# A nanobody against a Clostridium ATP-cone protein

Our target was an ATP-cone domain-containing protein from Clostridium, and the sequence used may be just one domain of it. The binder was a nanobody, numbered here sequentially along its chain rather than by an antibody scheme.

Target sequence: MNVIKKDGSIQNLNIEKIQTSIINASNDINFSLNSSDIKDISNEIITVLNKIRKDNTSTYELVGITIKSLIKLGFRDIAKSYFSHNLI

Starting nanobody: QVQLVESGGGLVQPGGSLRLSCAASGITIRNNIVGWYRQAPGKQRELVARSYTPDFLTYADSVKGRFTISRDNDKSTVYLQMNSLKPEDTAVYYCNIRSTRGNGGPDYESWGQGTQVTVSS

In silico complex, binder last:
Amino acid sequence: MNVIKKDGSIQNLNIEKIQTSIINASNDINFSLNSSDIKDISNEIITVLNKIRKDNTSTYELVGITIKSLIKLGFRDIAKSYFSHNLI
Amino acid sequence: QVQLVESGGGLVQPGGSLRLSCAASGITIRNNIVGWYRQAPGKQRELVARSYTPDFLTYADSVKGRFTISRDNDKSTVYLQMNSLKPEDTAVYYCNIRSTRGNGGPDYESWGQGTQVTVSS
């Protein structure tokens, strides 16, 4: 899975960078995710990607999928924090 | 104070079924993550099933297809339906509730005292 970055460059999907961004967003609101939460959020993100894409995605699409996945698992405050860091 | 009381454990033959209940008081479960863990003698406590929302459920691989977590928000009760029980399922089963909000509530995570499930011929 390749990611088209905001500057047009292409990188391989790195789920660990997404996980780090989620952890940073949760820490900004003083909420601690445990390792099983991070695993379940990541699995949902990958599941959605695999249903809609085979080859390429974009940074903007990944941010949107991440926010939707956080909301789906009930982490609404983290999703709001993540939105503030990645779309504003 | 949040209190969690598990019930429904017992002795059952292999292939049998049990339904565990976890009655919560002092909290509504509607907006919280609820789950079931188990601990066999000499082993670490392990996740069995978790409900992040009523519509997002996760299970340990060892129980998929046999166990079902559910909840009744109006009764503040969490359930674990256990079918096709195996001797390997023998453990003390614990209910768990976790807050999903960082708004300064008194409890981040709460555990019950546990209920024994024994699967034996």

The site combined helices and loops. The target offered acidic side chains at Asp37, Asp40, Glu44 and Asp77, along with nonpolar surface at Leu73 and Phe75. Every structure and outcome here was computed, and none was backed by experiment.

At the start, the binder's Ile33, in CDR1, rested against the target's Phe75. In CDR2, Arg50 formed salt bridges with the target's Asp37 and Asp40. Tyr52 hydrogen-bonded to those aspartates and lay against Leu73 and Phe75, while Phe56 leaned on the target's Glu44, Lys72 and Leu73. In CDR3, Arg98 paired with the target's Asp37, and Arg101 with its Asp77.

A script chose the swaps, all in the binder. Each mutant was built on the running best and compared with it.

## Ser53, Tyr56 and His108

In our computational screen, serine in place of Thr53, tyrosine in place of Phe56 and histidine in place of Tyr108 were together predicted to weaken binding. Only Phe56 had made substantial contact, with Thr53 and Tyr108 just grazing the target. The mutant could not be placed reliably, so the cause stayed open, and we kept the starting design.

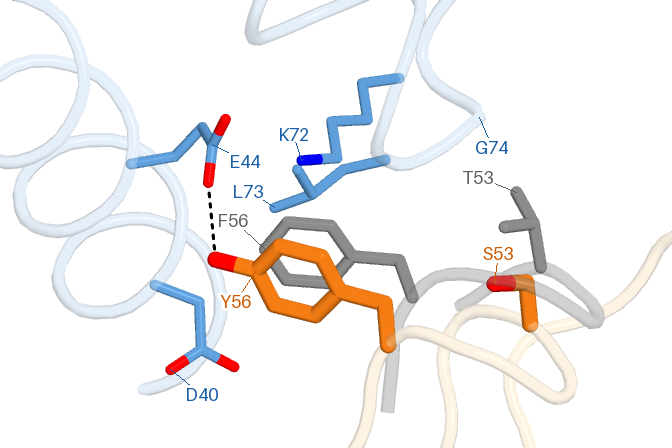
Tyrosine in place of Phe56 and serine in place of Thr53 near the target's Glu44, Lys72 and Leu73, with old side chains gray, new ones orange and target residues blue. Only one of the repeated predictions is pictured each time, with dashes for its possible hydrogen bonds; the description keeps to bonds found in a majority of the models.

## Val58 and Asp105

The binder was changed by valine in place of Thr58 and aspartate in place of Gly105. What followed was a predicted gain in binding. In CDR2, Thr58 had only brushed the target's Asp40, whereas valine, with a methyl where the hydroxyl had been, settled against it. Position 105, in CDR3, made no lasting contact either way. Closer packing may have helped, though neither swap was tested alone. This mutant became the running best.

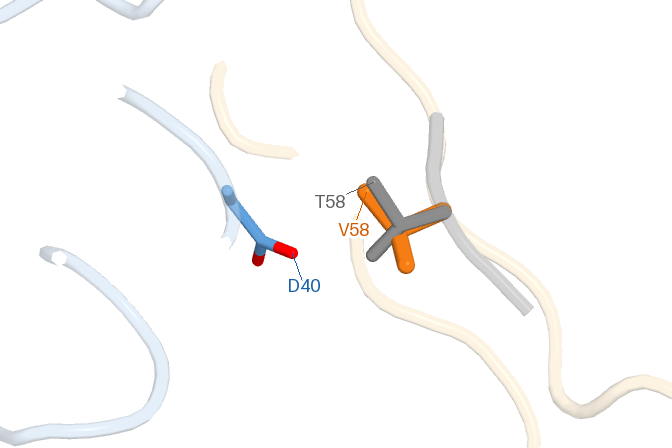
Valine in place of Thr58 beside the target's Asp40.

## Asn58 and Ile100

When we introduced asparagine in place of Val58 and isoleucine in place of Thr100, we saw much looser predicted binding. Asn58 hydrogen-bonded to the target's Asp40. In CDR3, Thr100 had skimmed the target's Phe31, while isoleucine lay against Gly74 and Phe75. These plausible contacts did not explain the loss, and both swaps were dropped.

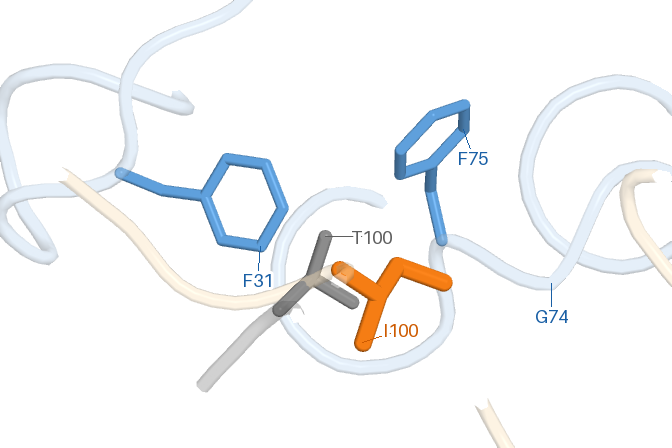
Isoleucine in place of Thr100 near the target's Phe31, Gly74 and Phe75.

## Gln50 and Leu104

Glutamine in place of Arg50, with leucine in place of Gly104, was expected to lower affinity sharply. Arg50 had hydrogen-bonded to the target's Ser36 and formed a salt bridge with Asp40, while Gly104 had no regular partner. No trustworthy complex emerged. Losing a positive charge beside the acidic helix was a likely cause, although leucine could also have constrained CDR3. We kept neither swap.

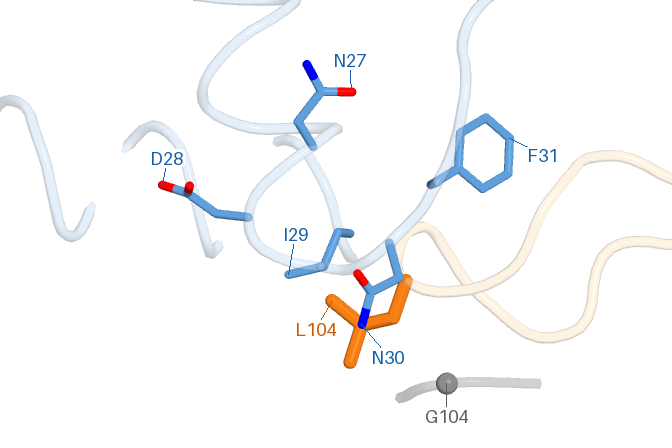
Leucine in place of Gly104, overlaid on the earlier pose near the target's Ile29, Asn30 and Phe31.

## Gln100 and Leu102

In our screen, glutamine in place of Thr100 and leucine in place of Gly102 were predicted to leave binding about the same. Both old residues had made only glancing contact. Gln100 hydrogen-bonded to the backbone of the target's Leu73 and rested on Gly74 and Phe75. Leu102 met the target's Ile29 and Phe31, and its backbone bonded to Asp77. The added contacts brought no clear benefit, so the running best stood.

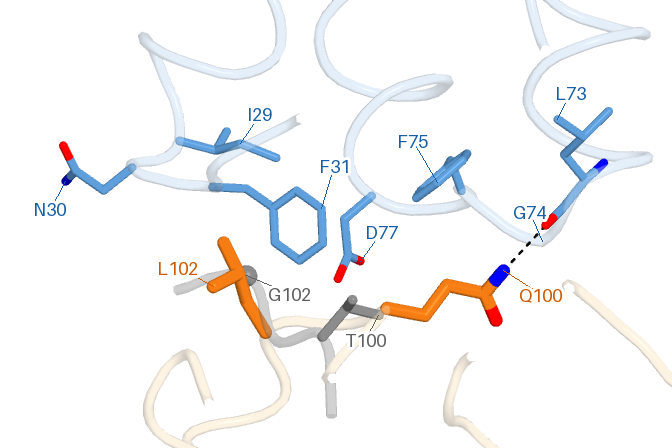
Glutamine in place of Thr100 and leucine in place of Gly102 near the target's Ile29, Phe31, Leu73, Phe75 and Asp77.

## Tyr53 and Val100

The binder received tyrosine in place of Thr53 and valine in place of Thr100. The result was a large predicted impairment. Despite its size, Tyr53 still only skirted the target's Lys72, Leu73 and Gly74. Val100 pressed more closely on the target's Phe31, but the binder's Ile33 lost its contact with Phe75. That may have been a poor trade, and the mutant was discarded.

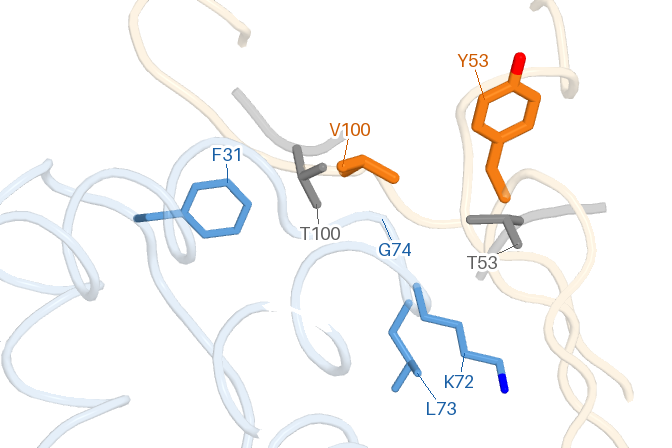
Tyrosine in place of Thr53 and valine in place of Thr100 near the target's Phe31, Lys72, Leu73 and Gly74.

## Trp52 and Gln53

With tryptophan in place of Tyr52 and glutamine in place of Thr53, we saw far looser predicted binding, and no dependable pose. Tyr52 had suited a mixed surface, bonding to the target's Asp37 and Asp40 while its ring covered Leu73 and Phe75. Tryptophan is bulkier and lacks the hydroxyl, so it may have fitted poorly, though the peripheral Gln53 could have contributed. Neither was retained.

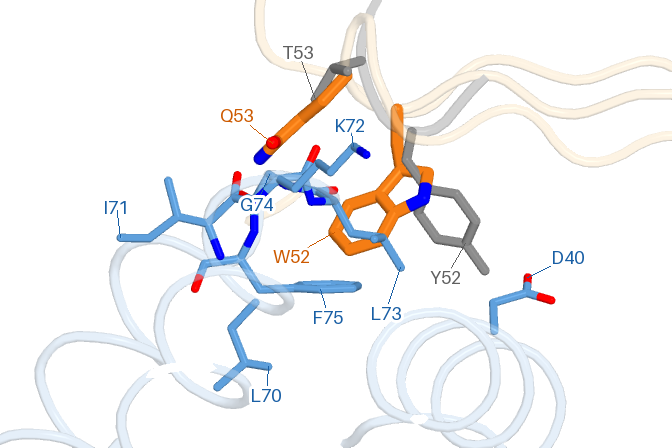
Tryptophan in place of Tyr52 and glutamine in place of Thr53, overlaid on the earlier pose near the target's Asp40, Leu73 and Phe75.

## Leu50 and Tyr98

Leucine in place of Arg50 and tyrosine in place of Arg98 were expected to reduce affinity greatly. The arginines had formed salt bridges with the target's Asp40 and Asp37, respectively. Neutral side chains could not replace that charge pairing, which probably explained why the mutant found no convincing position. The running best was unchanged.

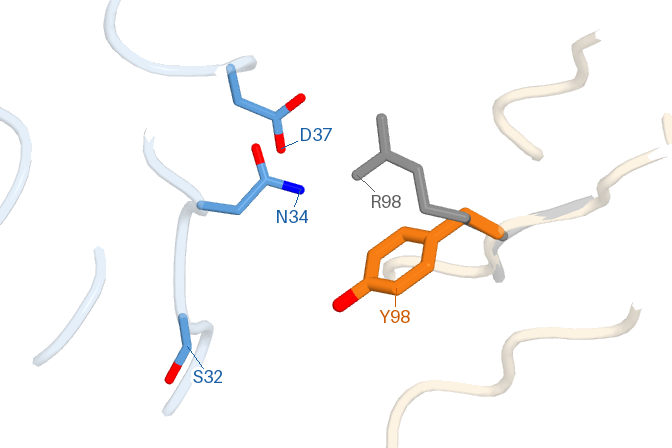
Tyrosine in place of Arg98, overlaid on the earlier pose near the target's Ser32, Asn34 and Asp37.

## Lys98 and Gln100

In our screen, lysine in place of Arg98 and glutamine in place of Thr100 were predicted to weaken binding severely. The complex became uncertain, and we dropped both swaps. Gln100 had been tolerated alongside Leu102, so suspicion fell on Lys98. Lysine kept the charge, but the bridge to the target's Asp37 may have needed arginine's reach and broad guanidinium group.

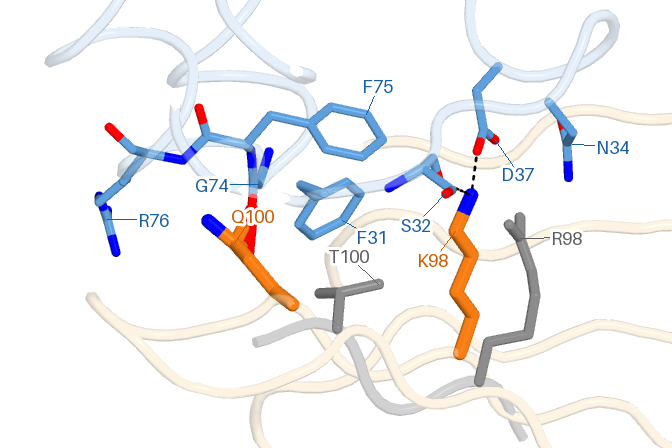
Lysine in place of Arg98 and glutamine in place of Thr100 near the target's Phe31, Asp37 and Phe75.

## Tyr56 and Asn100

The binder was changed by tyrosine in place of Phe56 and asparagine in place of Thr100. What followed was a predicted enhancement of binding. Tyr56 preserved the ring's contacts with the target's Glu44, Lys72 and Leu73, and added a hydrogen bond to Glu44. Asn100 replaced a faint touch on the target's Phe31 with a bond to the Gly74 backbone and contact with Phe75.

Both additions looked useful, but the credit could not be divided. Tyr56 had also appeared in the weaker first mutant, so its value may have depended on the accompanying swaps. This pair joined the running best.

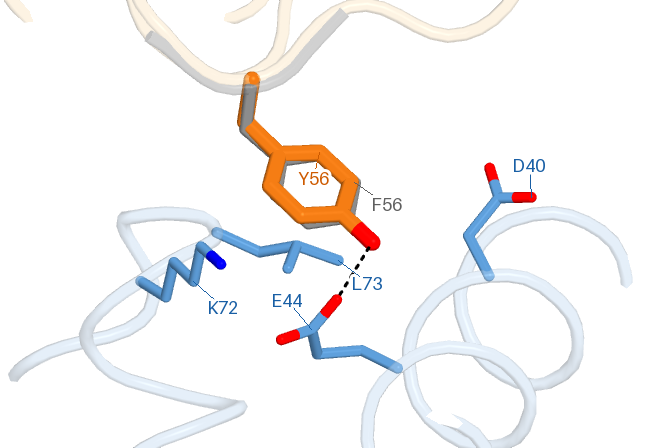
Tyrosine in place of Phe56 beside the target's Glu44, Lys72 and Leu73.

## Glu52 and Phe101

When we introduced glutamate in place of Tyr52 and phenylalanine in place of Arg101, predicted binding became much looser. By then, Arg101 was only brushing the target's Phe31 and Asp77. Glu52 looked the likelier culprit, since it removed the ring and put negative charge where tyrosine had bonded to the target's Asp37 and Asp40. No reliable structure was available to check this, and we set the mutant aside.

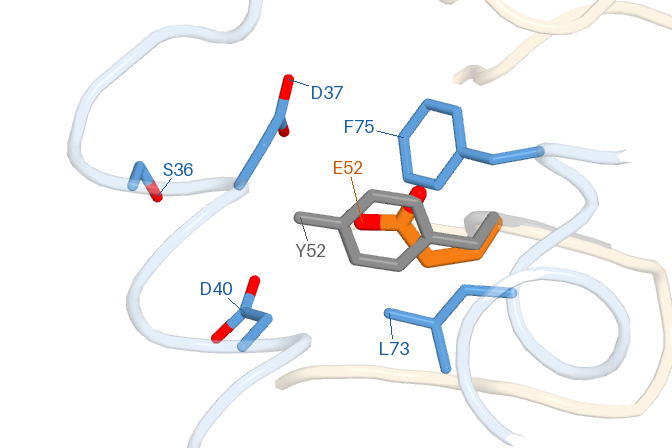
Glutamate in place of Tyr52, overlaid on the earlier pose near the target's Asp37, Asp40, Leu73 and Phe75.

## Glu56 and Lys103

Glutamate in place of Tyr56, with lysine in place of Asn103, was expected to lower affinity substantially. Asn103, in CDR3, had made no persistent contact. Glu56 gave up the ring against the target's Lys72 and Leu73 and might have repelled Glu44, a plausible reason why the binding mode was unresolved. Both swaps were left behind.

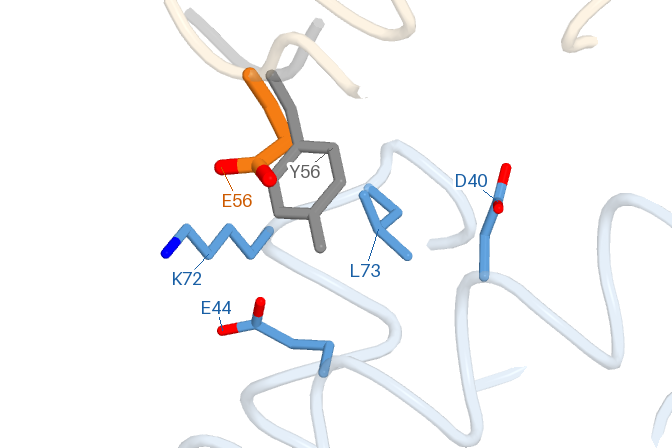
Glutamate in place of Tyr56 near the target's Glu44, Lys72 and Leu73.

## Met98 and Asn107

In our screen, methionine in place of Arg98 and asparagine in place of Asp107 were predicted to weaken binding greatly. Asp107, in CDR3, had merely grazed the target's Phe31 and Ser32. Methionine is long but uncharged, so the missing salt bridge to the target's Asp37 was the more obvious suspect. The mutant had no credible placement and was not kept.

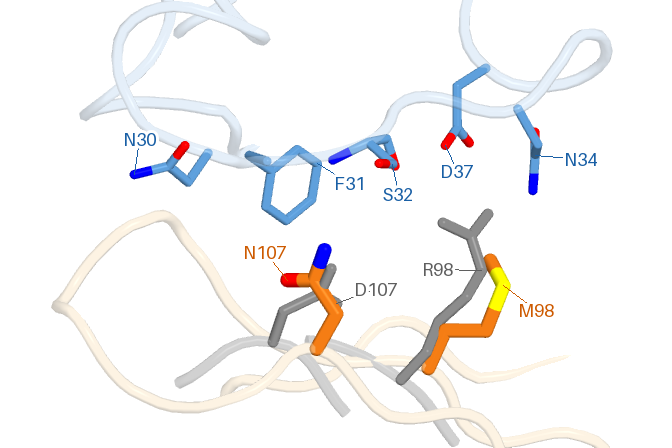
Methionine in place of Arg98 and asparagine in place of Asp107 near the target's Phe31, Ser32 and Asp37.

## Gln52 and Gln56

The binder received glutamine in place of both Tyr52 and Tyr56. A steep predicted loss of binding followed, with no well-defined complex. Glutamine can donate hydrogen bonds to acids, but it offers no ring to cover the target's Leu73 and Phe75. Polarity alone apparently could not stand in for this pair, and the tyrosines stayed.

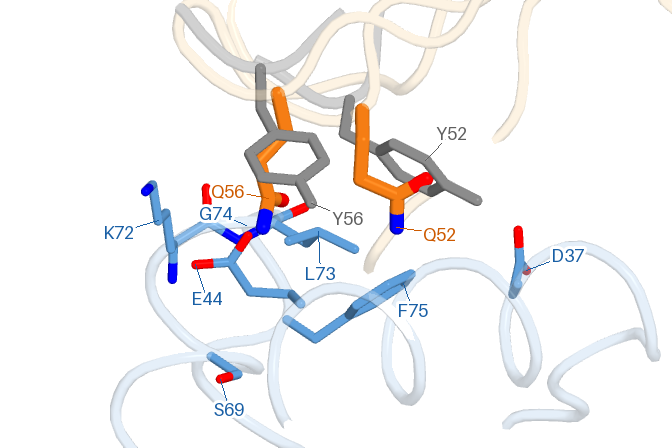
Glutamine in place of Tyr52 and Tyr56, overlaid on the earlier pose near the target's Asp37, Glu44, Leu73 and Phe75.

## Ile103 and Ser107

With isoleucine in place of Asn103 and serine in place of Asp107, we saw roughly steady predicted binding. Ile103 gained a light touch on the target's Ile29 and Asp77, while Ser107 lost the aspartate's marginal contacts. Both positions seemed peripheral, and we stayed with the running best.

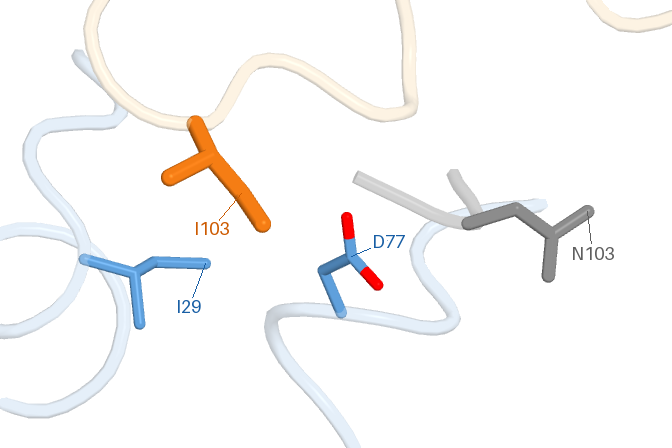
Isoleucine in place of Asn103 near the target's Ile29 and Asp77, with the old binder overlaid on the new pose.

## Lys50, Ala102 and Ser104

Lysine in place of Arg50, alanine in place of Gly102 and serine in place of Gly104 were expected to raise affinity. Lys50 preserved arginine's hydrogen bond to the target's Ser36 and its salt bridges with Asp37 and Asp40. Where Gly102 had scarcely reached the target's Asp77, alanine nestled against Ile29 and Asp77 and bonded to the latter through its backbone. Ser104, like the glycine, had no steady partner.

Replacing the glycines may have stiffened CDR3. However, Leu102 had made similar contacts without a net gain, and no swap was isolated here. All three entered the running best.

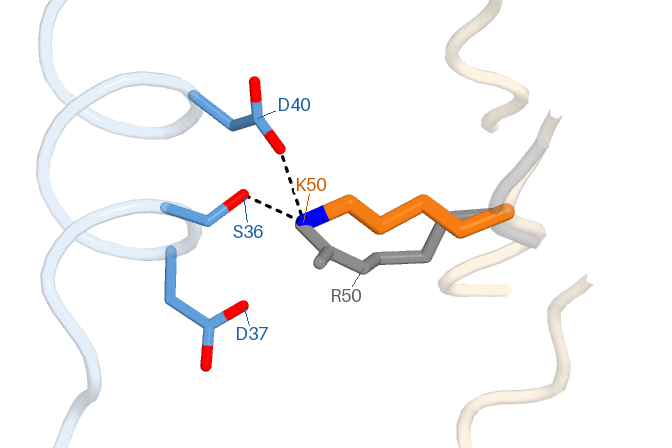
Lysine in place of Arg50 beside the target's Ser36, Asp37 and Asp40.

## Gln52, Thr98 and Asn107

In our screen, glutamine in place of Tyr52, threonine in place of Arg98 and asparagine in place of Asp107 were predicted to weaken binding drastically. Asp107 had only skimmed the target's Asn30, but Tyr52 and Arg98 had both held its Asp37. Removing them together probably explained why the mutant could not be positioned with any certainty. It was discarded.

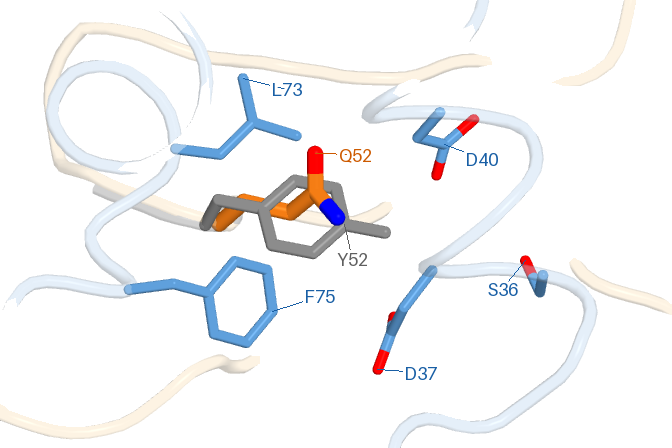
Glutamine in place of Tyr52, overlaid on the earlier pose near the target's Asp37, Asp40, Leu73 and Phe75.

## Tyr98 and Arg103

The binder was changed by tyrosine in place of Arg98 and arginine in place of Asn103. What followed was a major predicted impairment. The nanobody shifted, and Tyr98 met the target's Thr20, with the bridge to Asp37 gone. Position 103 moved from the edge of the target's Ile29 to Asn86, and the binder's Asn100 lost its hold on Gly74 and Phe75. The new contacts seemed to reflect a displaced binder, and we kept neither swap.

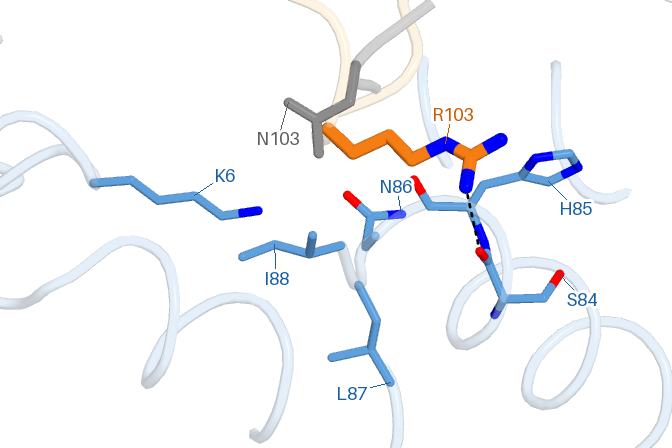
Arginine in place of Asn103 near the target's His85, Asn86 and Leu87, with the old binder overlaid on the new pose.

## His50 and Arg52

When we introduced histidine in place of Lys50 and arginine in place of Tyr52, predicted binding was far looser, and the pose was unreliable. Histidine is shorter and mostly neutral, so it probably could not sustain the bridges to the target's Asp37 and Asp40. Arg52 supplied a charge nearby but sacrificed the ring against Leu73 and Phe75. The running best remained.

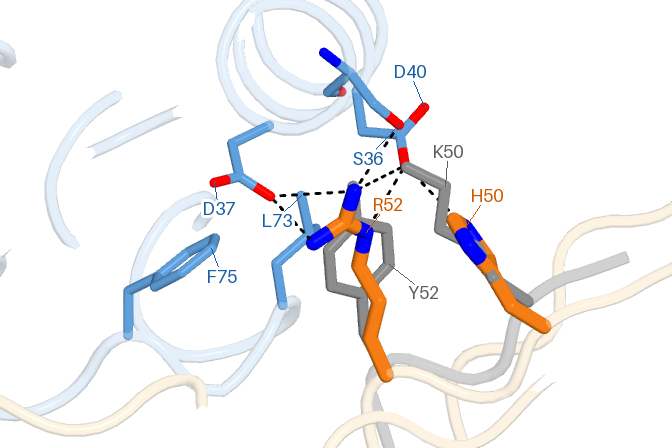
Histidine in place of Lys50 and arginine in place of Tyr52 near the target's Asp37, Asp40, Leu73 and Phe75.

## The overall best design

The best design carried Lys50, Tyr56, Val58, Asn100, Ala102, Ser104 and Asp105. It was predicted to bind far better than the start, with a confidently modelled interface.

Final nanobody: QVQLVESGGGLVQPGGSLRLSCAASGITIRNNIVGWYRQAPGKQRELVAKSYTPDYLVYADSVKGRFTISRDNDKSTVYLQMNSLKPEDTAVYYCNIRSNRANSDPDYESWGQGTQVTVSS

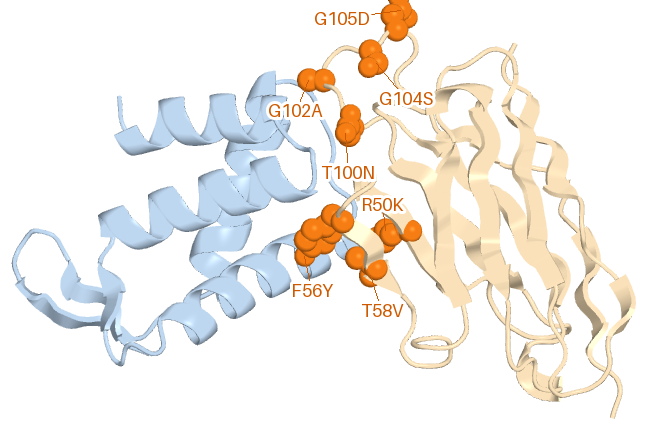
The whole final complex, with the target pale blue, the binder pale orange and side chains that differ from the start as orange spheres.

## What this target wanted from a binder

The predictions favored positive charge facing the target's Asp37 and Asp40, supplied by lysine or arginine at binder position 50 and arginine at 98. They also favored tyrosine at binder position 52, and an aromatic ring at 56, which was tyrosine in the best design. These tyrosines bonded to the target's acids while covering the surface around Leu73 and Phe75, where the binder's Ile33 also contributed.

Around that core, the models favored modest side chains, though always in combination with other swaps: Val58 against the target's Asp40, Asn100 at its Gly74 backbone, and Ala102 beside its Ile29 and Asp77. Binder positions 103 to 107 made little direct contact. The binder's Arg101 ended up close to the target's like-charged Arg76, a possible remaining weakness.

The predictions argued against neutral residues at binder position 50, any tested replacement of Tyr52 or Arg98, and glutamate or glutamine at 56. Mutants that changed Thr53, or put isoleucine or valine at 100, also fared worse, although the blame there was less clear. Extra contacts alone did not guarantee better predicted binding, and every gain preserved the core's charges and rings.